# Interface changes in a nanobody designed against a bacterial carboxymuconolactone decarboxylase-like protein

Target, a bacterial carboxymuconolactone decarboxylase-like domain-containing protein: MTSAPSSKSREAVRDFVPKLIELSETVLYGDVWQRPGLAKRDRSLVTIAALLALGRVDQLKVHVGRAIDNGVTEDEISELITHLAFYAGWPAAMSAASAAKAALDADKT

Starting nanobody: QVQLQESGGGLVQPGGSLRLSCAASGFSLSHHSMSWVRQAPGEGREWVSDIYGHDGSTYYADSVKGRFTIARDNVKNTLYLLMDSLKSDDTAVYYCARASGSRDPDSGYQYWGQGTQVTVSS

Modelled complex:
């Protein structure tokens, strides 16, 4: 039986910012992500788009993996990055492409 | 074809424990987010817990955090919900569900099991 920790990034900082982690788990994930008006798949696409535009490549890697788990395809991630190059800028899109590919390659091992 | 089948429900006293199982076939648990969702009589469905396939990260509804543990066995392709310190409020039919690539905003889950009844009463 495999029982995994909550996540590596959350566990790494839990003892330092426990309230931030609590809010992330109970409010962000436990409430906002569970609301029925926008499916988890679509929430993942929106989240990736925002992280790309803001240049948050570390969080982008995490959310690419979650998007795959939520039913987003690799082709859709490729199309999303290509699309956003024209709205969020070419350097942001290229950084996102590198981060997304790294995340997708790691998930395959 | 994708199938999910829950088992392990039953009648238990307050403070007791149960382990629910969800046998998955037609796909690998390691590649999908999986959920436990419950429904009490006359109520809407309430999300209980998620586990993500790619990194195994887990999330819990505030009402069950610290008492329930979601886990999986990739060899048996089986999802579990370990329930401790059960309360009467936990009485419900418990379903395992797989998030879908569907754009359906009402549920976000394409595949559901048949459900297993958990009853907590003295």
């Amino acid at each position: 039986m495999t029982s995994a920790p909550s996540s590596k990034s959350r566990e790494a900082v839990r003892d330092f910012v426990p309230k931030l982690i609590e809010l992330s788990e109970t409010v962000l994930y436990g409430d906002v992500w569970q609301r029925p008006g926008l499916a988890k798949r679509d929430r993942s696409l929106v989240t990736i788009a925002a992280l790309l535009a803001l240049g948050r490549v570390d969080q982008l890697k995490v959310h690419v993996g979650r998007a795959i788990d939520n039913g987003v395809t690799e082709d859709e991630i490729s199309e999303l990055i290509t699309h956003l190059a024209f709205y969020a800028g070419w350097p942001a899109a290229m950084s996102a492409a590198s981060a997304a590919k790294a995340a997708l390659d790691a998930d395959k091992t | 074809q994708v199938q999910l089948q829950e088992s392990g429900g039953g009648l238990v006293q307050p403070g007791g424990s149960l382990r629910l199982s969800c046998a998955a076939s037609g796909f690998s648990l390691s590649h999908h987010s999986m959920s436990w969702v419950r429904q009490a009589p006359g109520e809407g469905r309430e999300w209980v817990s998620d586990i993500y396939g790619h990194d195994g990260s887990t999330y819990y509804a505030d009402s069950v955090k610290g008492r329930f543990t979601i886990a999986r066995d990739n060899v048996k392709n089986t999802l579990y919900l370990l329930m401790d310190s059960l309360k009467s409020d936990d009485t419900a039919v418990y379903y395992c569900a797989r998030a879908s690539g569907s754009r359906d905003p009402d549920s976000g889950y394409q595949y559901w099991g048949q459900g297993t009844q958990v009853t907590v009463s003295s």

The site was largely helical and rich in charged residues. The nanobody's CDR2 loop lay against target R10, Y29, R66 and D69 and formed a salt bridge with target K40, while CDR1 also met target D69. CDR3 sat near target G37 and R41, and the framework reached target E25, G30 and Q34.

Structures were modelled, and each change's effect on binding was assessed by computation rather than measured. Each round applied its swaps to the best design so far, called the template. Residues belong to the nanobody unless marked as the target's, and numbering is sequential along each chain rather than by an antibody scheme.

## Round 1: A99I + D106N

Predicted affinity was lower with A99I + D106N. Both CDR3 residues had been peripheral, with A99 grazing target N70 and D106 grazing target P36. The variant could not be placed reliably on the target, and the effects of added bulk and lost charge were not separated.

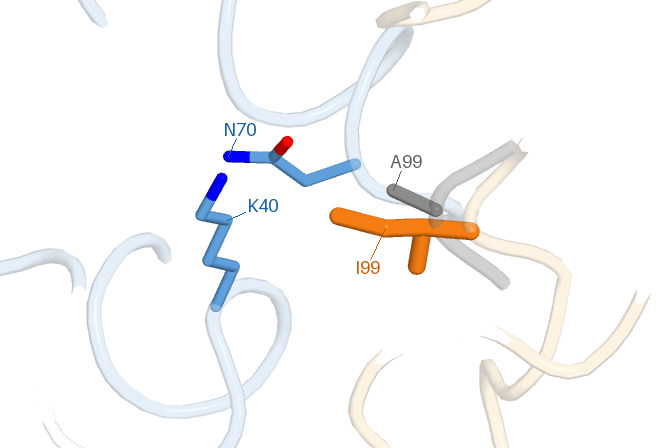
A99I beside target K40 and N70, with the old side chain in gray, the new one in orange and target residues in blue. The close-ups each come from a single predicted structure, whose polar contacts are dashed; the text goes by what most predictions agree on, which may be fewer bonds.

## Round 2: A99V

On its own, A99V was predicted to weaken binding. Valine put a branched side chain where alanine had only brushed target N70. No dependable bound model emerged, so the contacts offered no explanation.

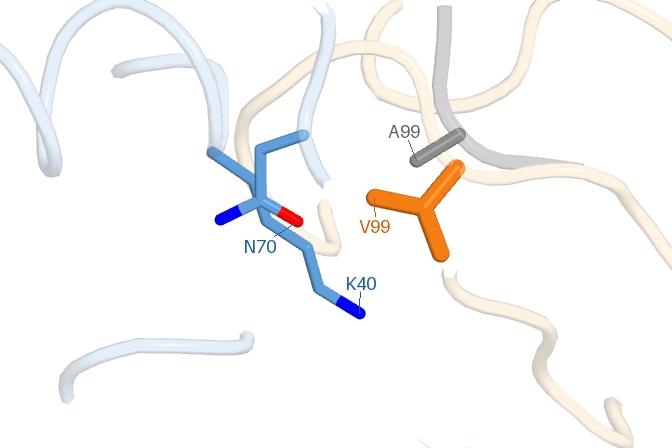
A99V laid onto the earlier pose, with target K40 and N70.

## Round 3: Y52D + D106L

The modelled interface deteriorated with Y52D + D106L. In CDR2, the Y52 ring had rested against target R66 and D69, whereas D106 had little contact. The variant's position was uncertain, but losing the ring and placing an acid near target D69 were plausible costs.

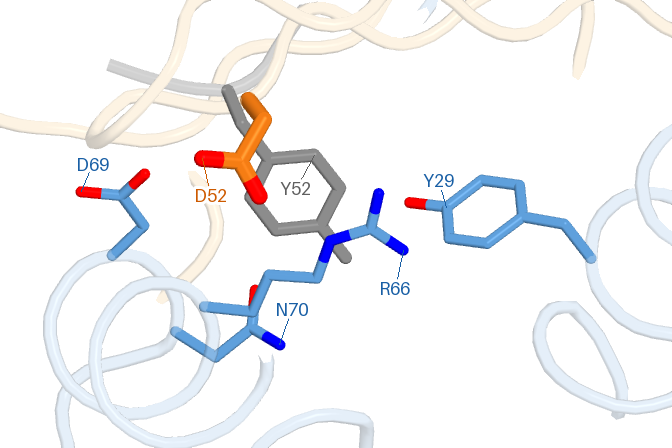
Y52D laid onto the earlier pose, with target Y29, R66, D69 and N70.

## Round 4: G53M + Y59D

G53M + Y59D was predicted to be damaging. G53 had formed a backbone hydrogen bond to target D69, while Y59 had hydrogen-bonded to target R10 and R66 and lain against target Y29. The variant had no well-defined binding mode. Aspartate may have been too short to replace tyrosine despite its complementary charge, or methionine may have distorted CDR2.

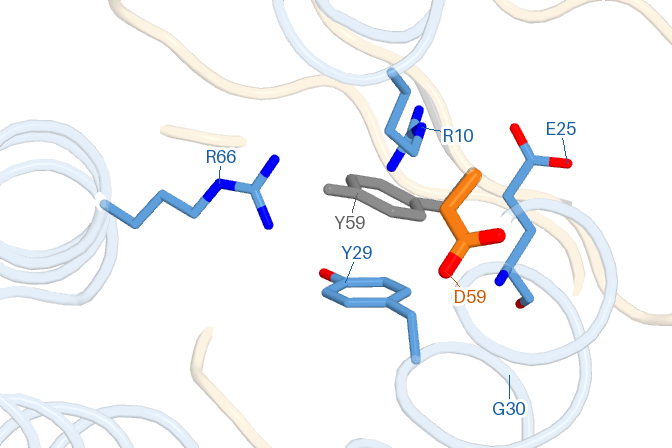
Y59D laid onto the earlier pose, with target R10, E25, Y29, G30 and R66.

## Round 5: D50M + S102D

D50M + S102D lowered predicted affinity. Methionine could not sustain the salt bridge from D50 to target K40, and S102 had only skimmed target A39 and R41. The lost charge pair was a likely cause, although the swaps were not separated and the new complex was unreliable.

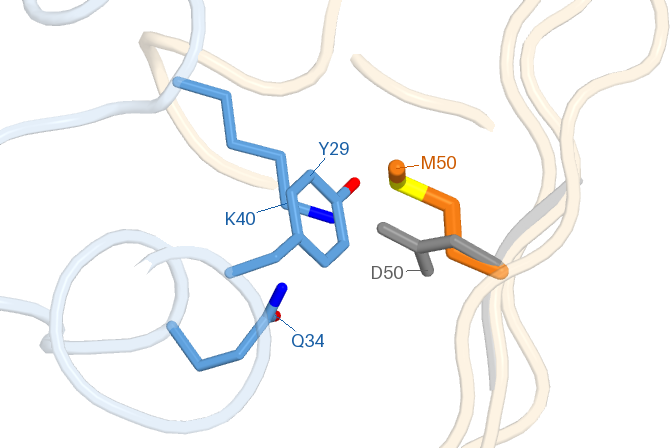
D50M laid onto the earlier pose, with target Y29, Q34 and K40.

## Round 6: G56P

G56P was predicted to weaken binding, leaving the starting design as the template. G56 in CDR2 had made only glancing contact with target A4 and P5. No trustworthy pose was obtained, possibly because proline excluded a backbone shape that glycine had allowed.

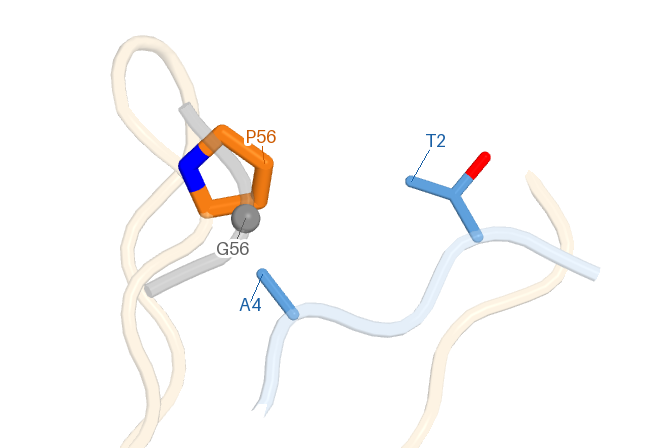
G56P with target T2 and A4.

## Round 7: S33A + R103S

The modelled interface improved with S33A + R103S, and this variant became the template. R103 in CDR3 had held a positive charge close to target R41, whereas serine hydrogen-bonded to target R41 and D42. In CDR1, A33 lost serine's hydrogen bond to target N70 but kept the backbone bond and packing with target D69. Relief of charge repulsion seemed the likeliest explanation, though neither swap was tried alone.

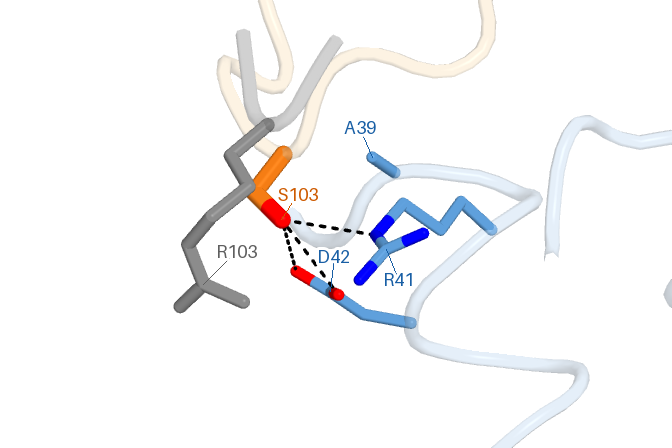
R103S with target A39, R41 and D42.

## Round 8: T58H + A99V

Predicted affinity was higher with T58H + A99V, and both swaps were carried forward. H58 kept threonine's backbone pairing with target S6 and added packing and hydrogen bonding there, giving up contacts with target A4 and R10. V99 packed against target K40, where alanine had lacked a steady partner, and S57 gained a hydrogen bond to target R66.

A99V alone had been unfavorable in round 2. Its effect may therefore have depended on the other swaps now present, or T58H may have outweighed it.

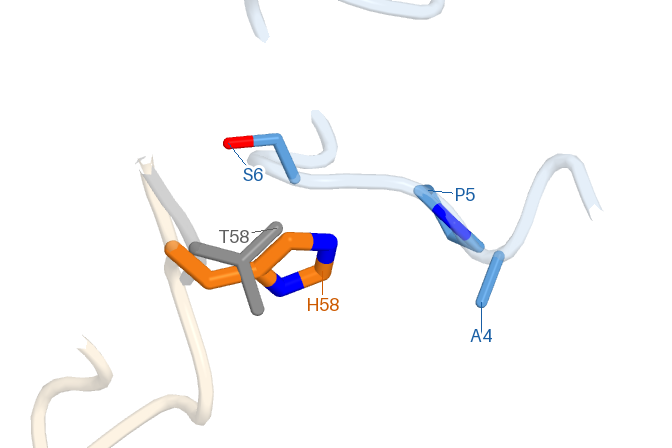
T58H with target A4, P5 and S6.

## Round 9: A33Y + S102I

A33Y + S102I was predicted to be severely damaging. A33 had sat backbone to backbone with target D69, an approach that probably left little room for a ring. S102 had been at the fringe of target A39 and R41. Without a credible model of the variant complex, neither enlargement could be singled out.

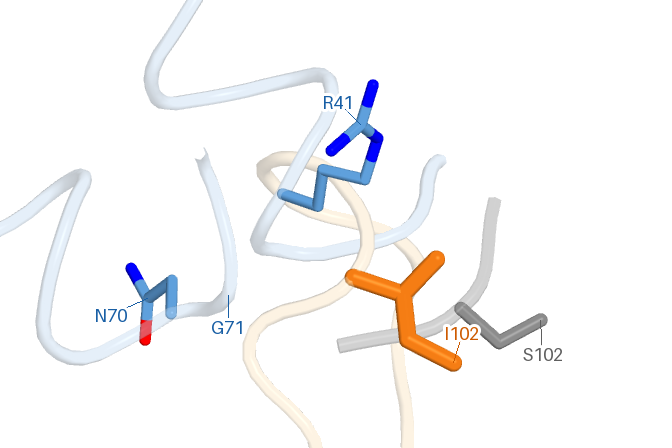
S102I laid onto the earlier pose, with target R41, N70 and G71.

## Round 10: S57G

S57G was predicted to strengthen binding and entered the template. Glycine gave up serine's hydrogen bond to target R66 and made only faint contacts itself. Elsewhere, H31 and H54 gained hydrogen bonds to target D107, H54 traded packing against target R66 for target I68, and H58 lost a backbone hydrogen bond to target S6. The smaller, more flexible residue may have let the loops settle into a better fit.

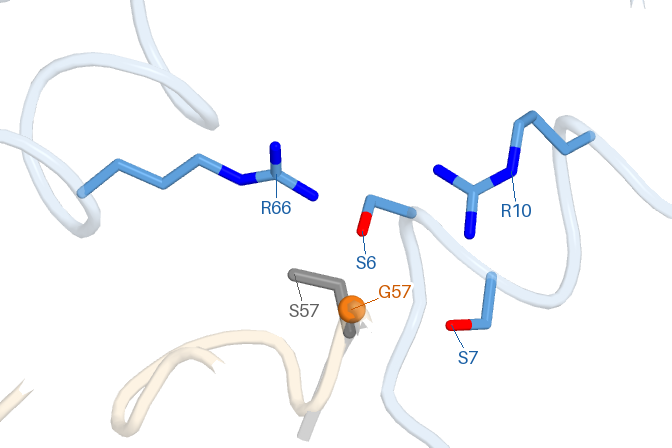
S57G with target S6, S7, R10 and R66.

## Round 11: S35W + G101E

With S35W + G101E, the modelled interface deteriorated sharply. W35 reached target K40, whereas serine had made no steady contact. G101 had lightly touched target R41, N70 and G71, and glutamate grazed only the last. W47 gained a hydrogen bond to target Q34 and V99 met target N70, but H31 lost its bond to target D107 and P105 its packing against target G37. The added bulk may have disturbed these outer contacts.

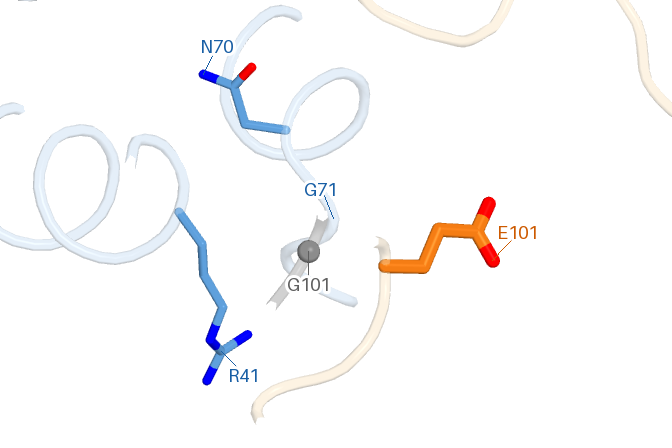
G101E with target R41, N70 and G71.

## Round 12: Y52N + H54E

Predicted affinity was far lower with Y52N + H54E. Y52 had covered target R66 and D69, while H54 had hydrogen-bonded to target G65, D69 and D107 and packed against target I68. No reliable pose remained. Losing the tyrosine ring and introducing glutamate beside the target's aspartates could each have contributed.

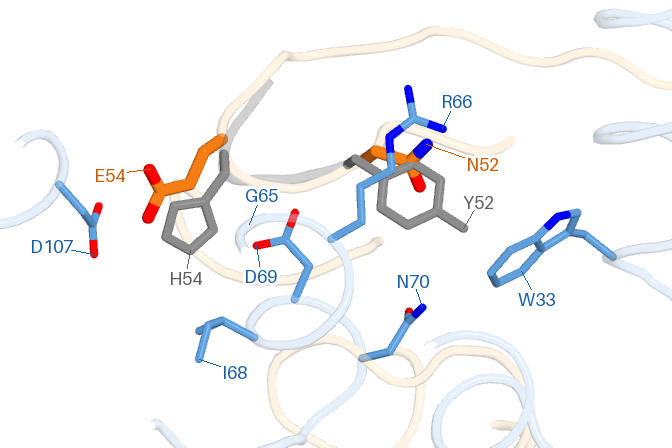
H54E and Y52N laid onto the earlier pose, with target W33, G65, R66, I68, D69, N70 and D107.

## Round 13: S103Y + Q110A

S103Y + Q110A was predicted to weaken binding. Tyrosine lay against target D42 but lacked serine's hydrogen bond to it, and position 110 had no steady contact before or after. P105 lost its packing against target G37, despite gains by W47 at target Q34 and V99 at target N70. This suggested that a small polar residue suited position 103 better than a ring.

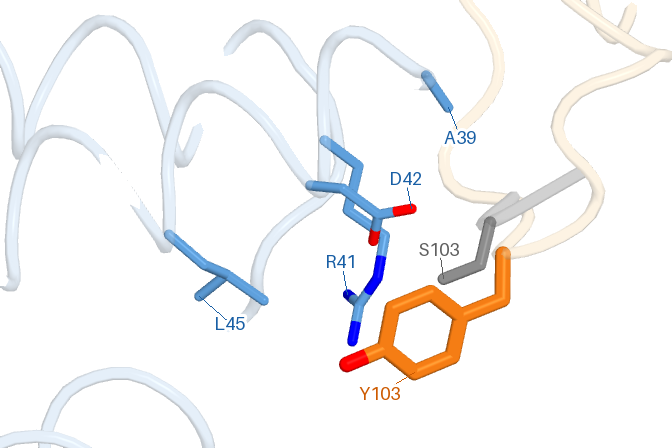
S103Y with target A39, R41, D42 and L45.

## Round 14: Y59A

Y59A caused a large fall in predicted affinity. Tyrosine had hydrogen-bonded to target R10 and R66 and packed against them and target E25 and Y29. Alanine kept only the contact with target Y29. This single swap marked the Y59 side chain as a major support of the modelled interface.

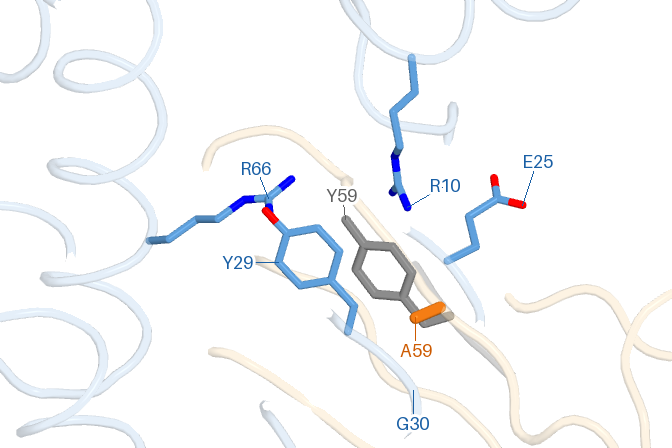
Y59A with target R10, E25, Y29, G30 and R66.

## Round 15: V99D + D104A

The modelled interface deteriorated greatly with V99D + D104A. D99 replaced valine's packing against target K40 with a salt bridge, and A104 lost aspartate's marginal contact with target A39. The nanobody shifted, losing the hydrogen bonds from H31 to target D107 and from S103 to target D42, along with P105's packing against target G37. The new charge pair apparently did not compensate for that wider disruption.

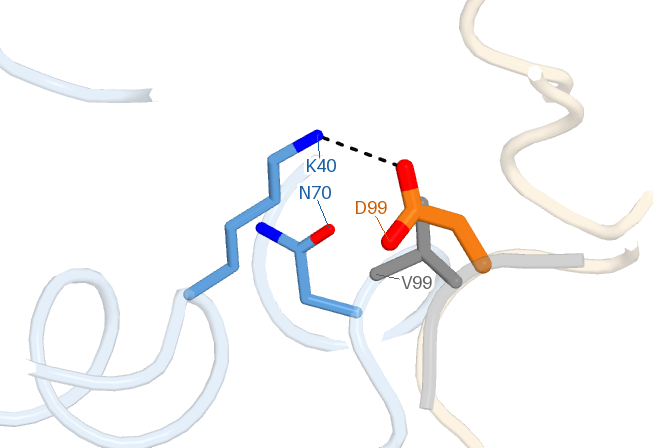
V99D with target K40 and N70.

## Round 16: D106M

D106M was predicted to be tolerated, with little change, and was not carried forward. Aspartate had scarcely reached target P36, and methionine found no steady partner. Such indifference fitted a position at the edge of the interface, and hinted that the accompanying swaps had mattered more in rounds 1 and 3.

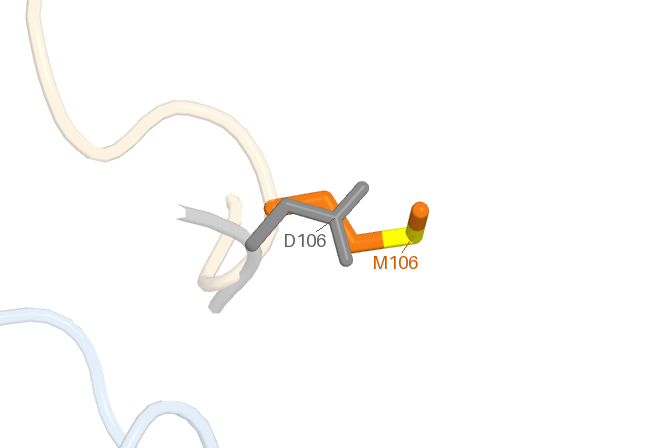
D106M, with no target residue close enough to be drawn.

## Round 17: Y52G

Y52G was predicted to weaken binding drastically. It removed the ring that had lain against target R66 and D69, and the nanobody could no longer be positioned with confidence. Together with the aspartate and asparagine variants, this single swap suggested that the site depended on broad aromatic packing here.

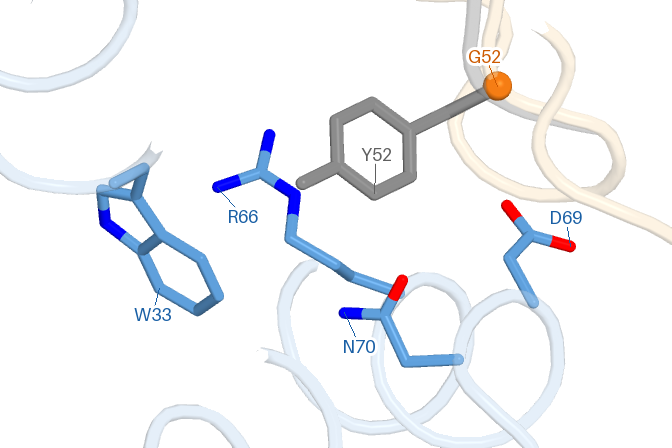
Y52G with target W33, R66, D69 and N70.

## Round 18: D55E + Y59F

Predicted affinity was lower with D55E + Y59F. D55 had packed and formed a salt bridge with target R66, but the longer glutamate merely brushed target K8 and V62. F59 kept tyrosine's packing while losing its hydrogen bonds to target R10 and R66. New contacts from W47 and D50 to target Y29 apparently fell short of compensating. Both conservative swaps thus removed polar interactions, and either could have been responsible.

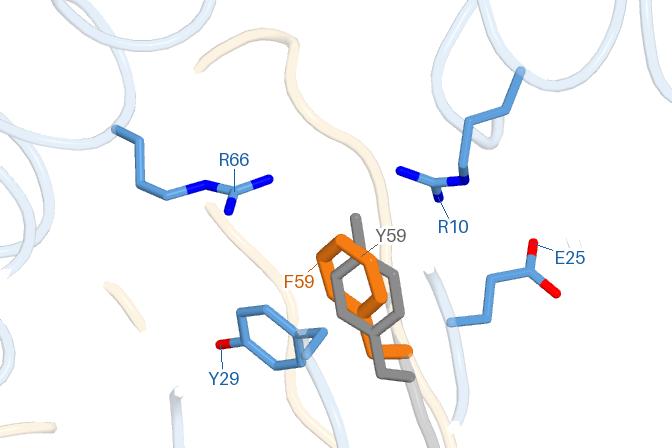
Y59F with target R10, E25, Y29 and R66.

## Round 19: D50E + G56I

D50E + G56I was predicted to be highly damaging. E50 preserved aspartate's hydrogen bond to target Q34 and salt bridge with target K40. Where G56 had grazed target A4 and S7, isoleucine packed against target G65 and R66 and made a backbone hydrogen bond to target R10. R19, I51 and Y52 also gained contacts, with target M1, A4 and N70 respectively. These contacts did not explain the decline.

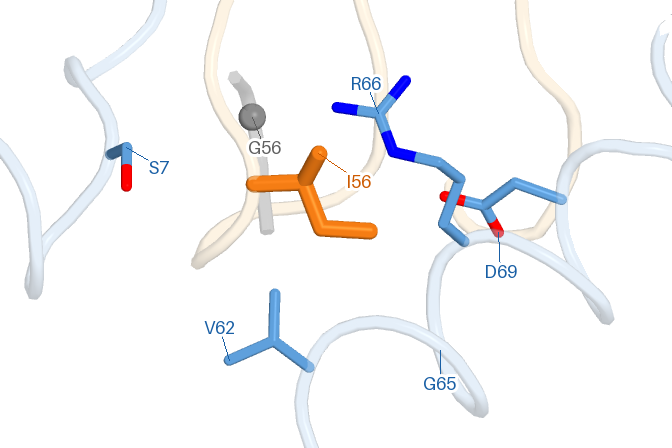
G56I with the old binder laid onto the new pose, showing target S7, V62, G65, R66 and D69.

## The final design

The best design was the template from round 10, carrying S33A + S57G + T58H + A99V + R103S. Its predicted affinity was far higher than that of the starting nanobody, and its interface was modelled with confidence.

Final nanobody: QVQLQESGGGLVQPGGSLRLSCAASGFSLSHHAMSWVRQAPGEGREWVSDIYGHDGGHYYADSVKGRFTIARDNVKNTLYLLMDSLKSDDTAVYYCARVSGSSDPDSGYQYWGQGTQVTVSS

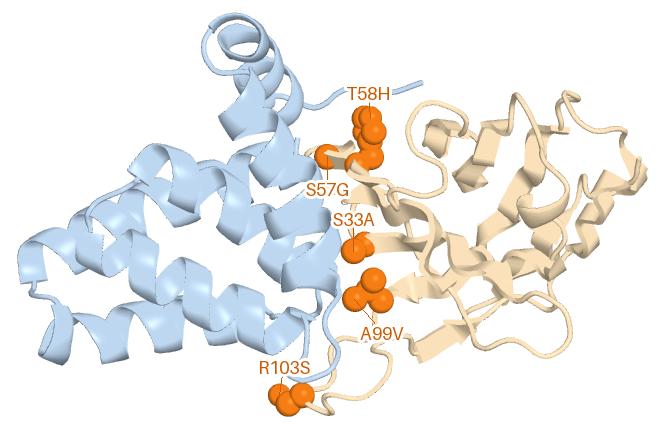
The whole final complex, with the target in pale blue, the nanobody in pale orange and the side chains that differ from the start as orange spheres.

## What the predictions favored

The predictions favored a binder anchored through CDR2. The clearest requirements were the tyrosines, with Y52 against target R66 and D69, and Y59 combining packing with hydrogen bonds to target R10 and R66. Paired swaps gave less direct support for histidine at 54 near target D69 and D107, aspartate at 55 for target R66, and aspartate at 50 for target K40.

Around this core, compact residues were favored: glycine at 57 and, less certainly, alanine at 33, valine at 99 against target K40, and a hydrogen-bonding serine at 103 beside target D42. The contacts of H31 with target D107 and P105 with target G37 also appeared worth preserving, while position 106 tolerated methionine.

The predictions argued against removing either tyrosine, replacing G56, adding bulk at 33, 35 or 101, or placing like charges beside target R41 or D69, although most of these warnings rested on paired swaps. New contacts alone did not ensure higher predicted affinity, and the favored design paired an intact aromatic and polar core with small side chains around it.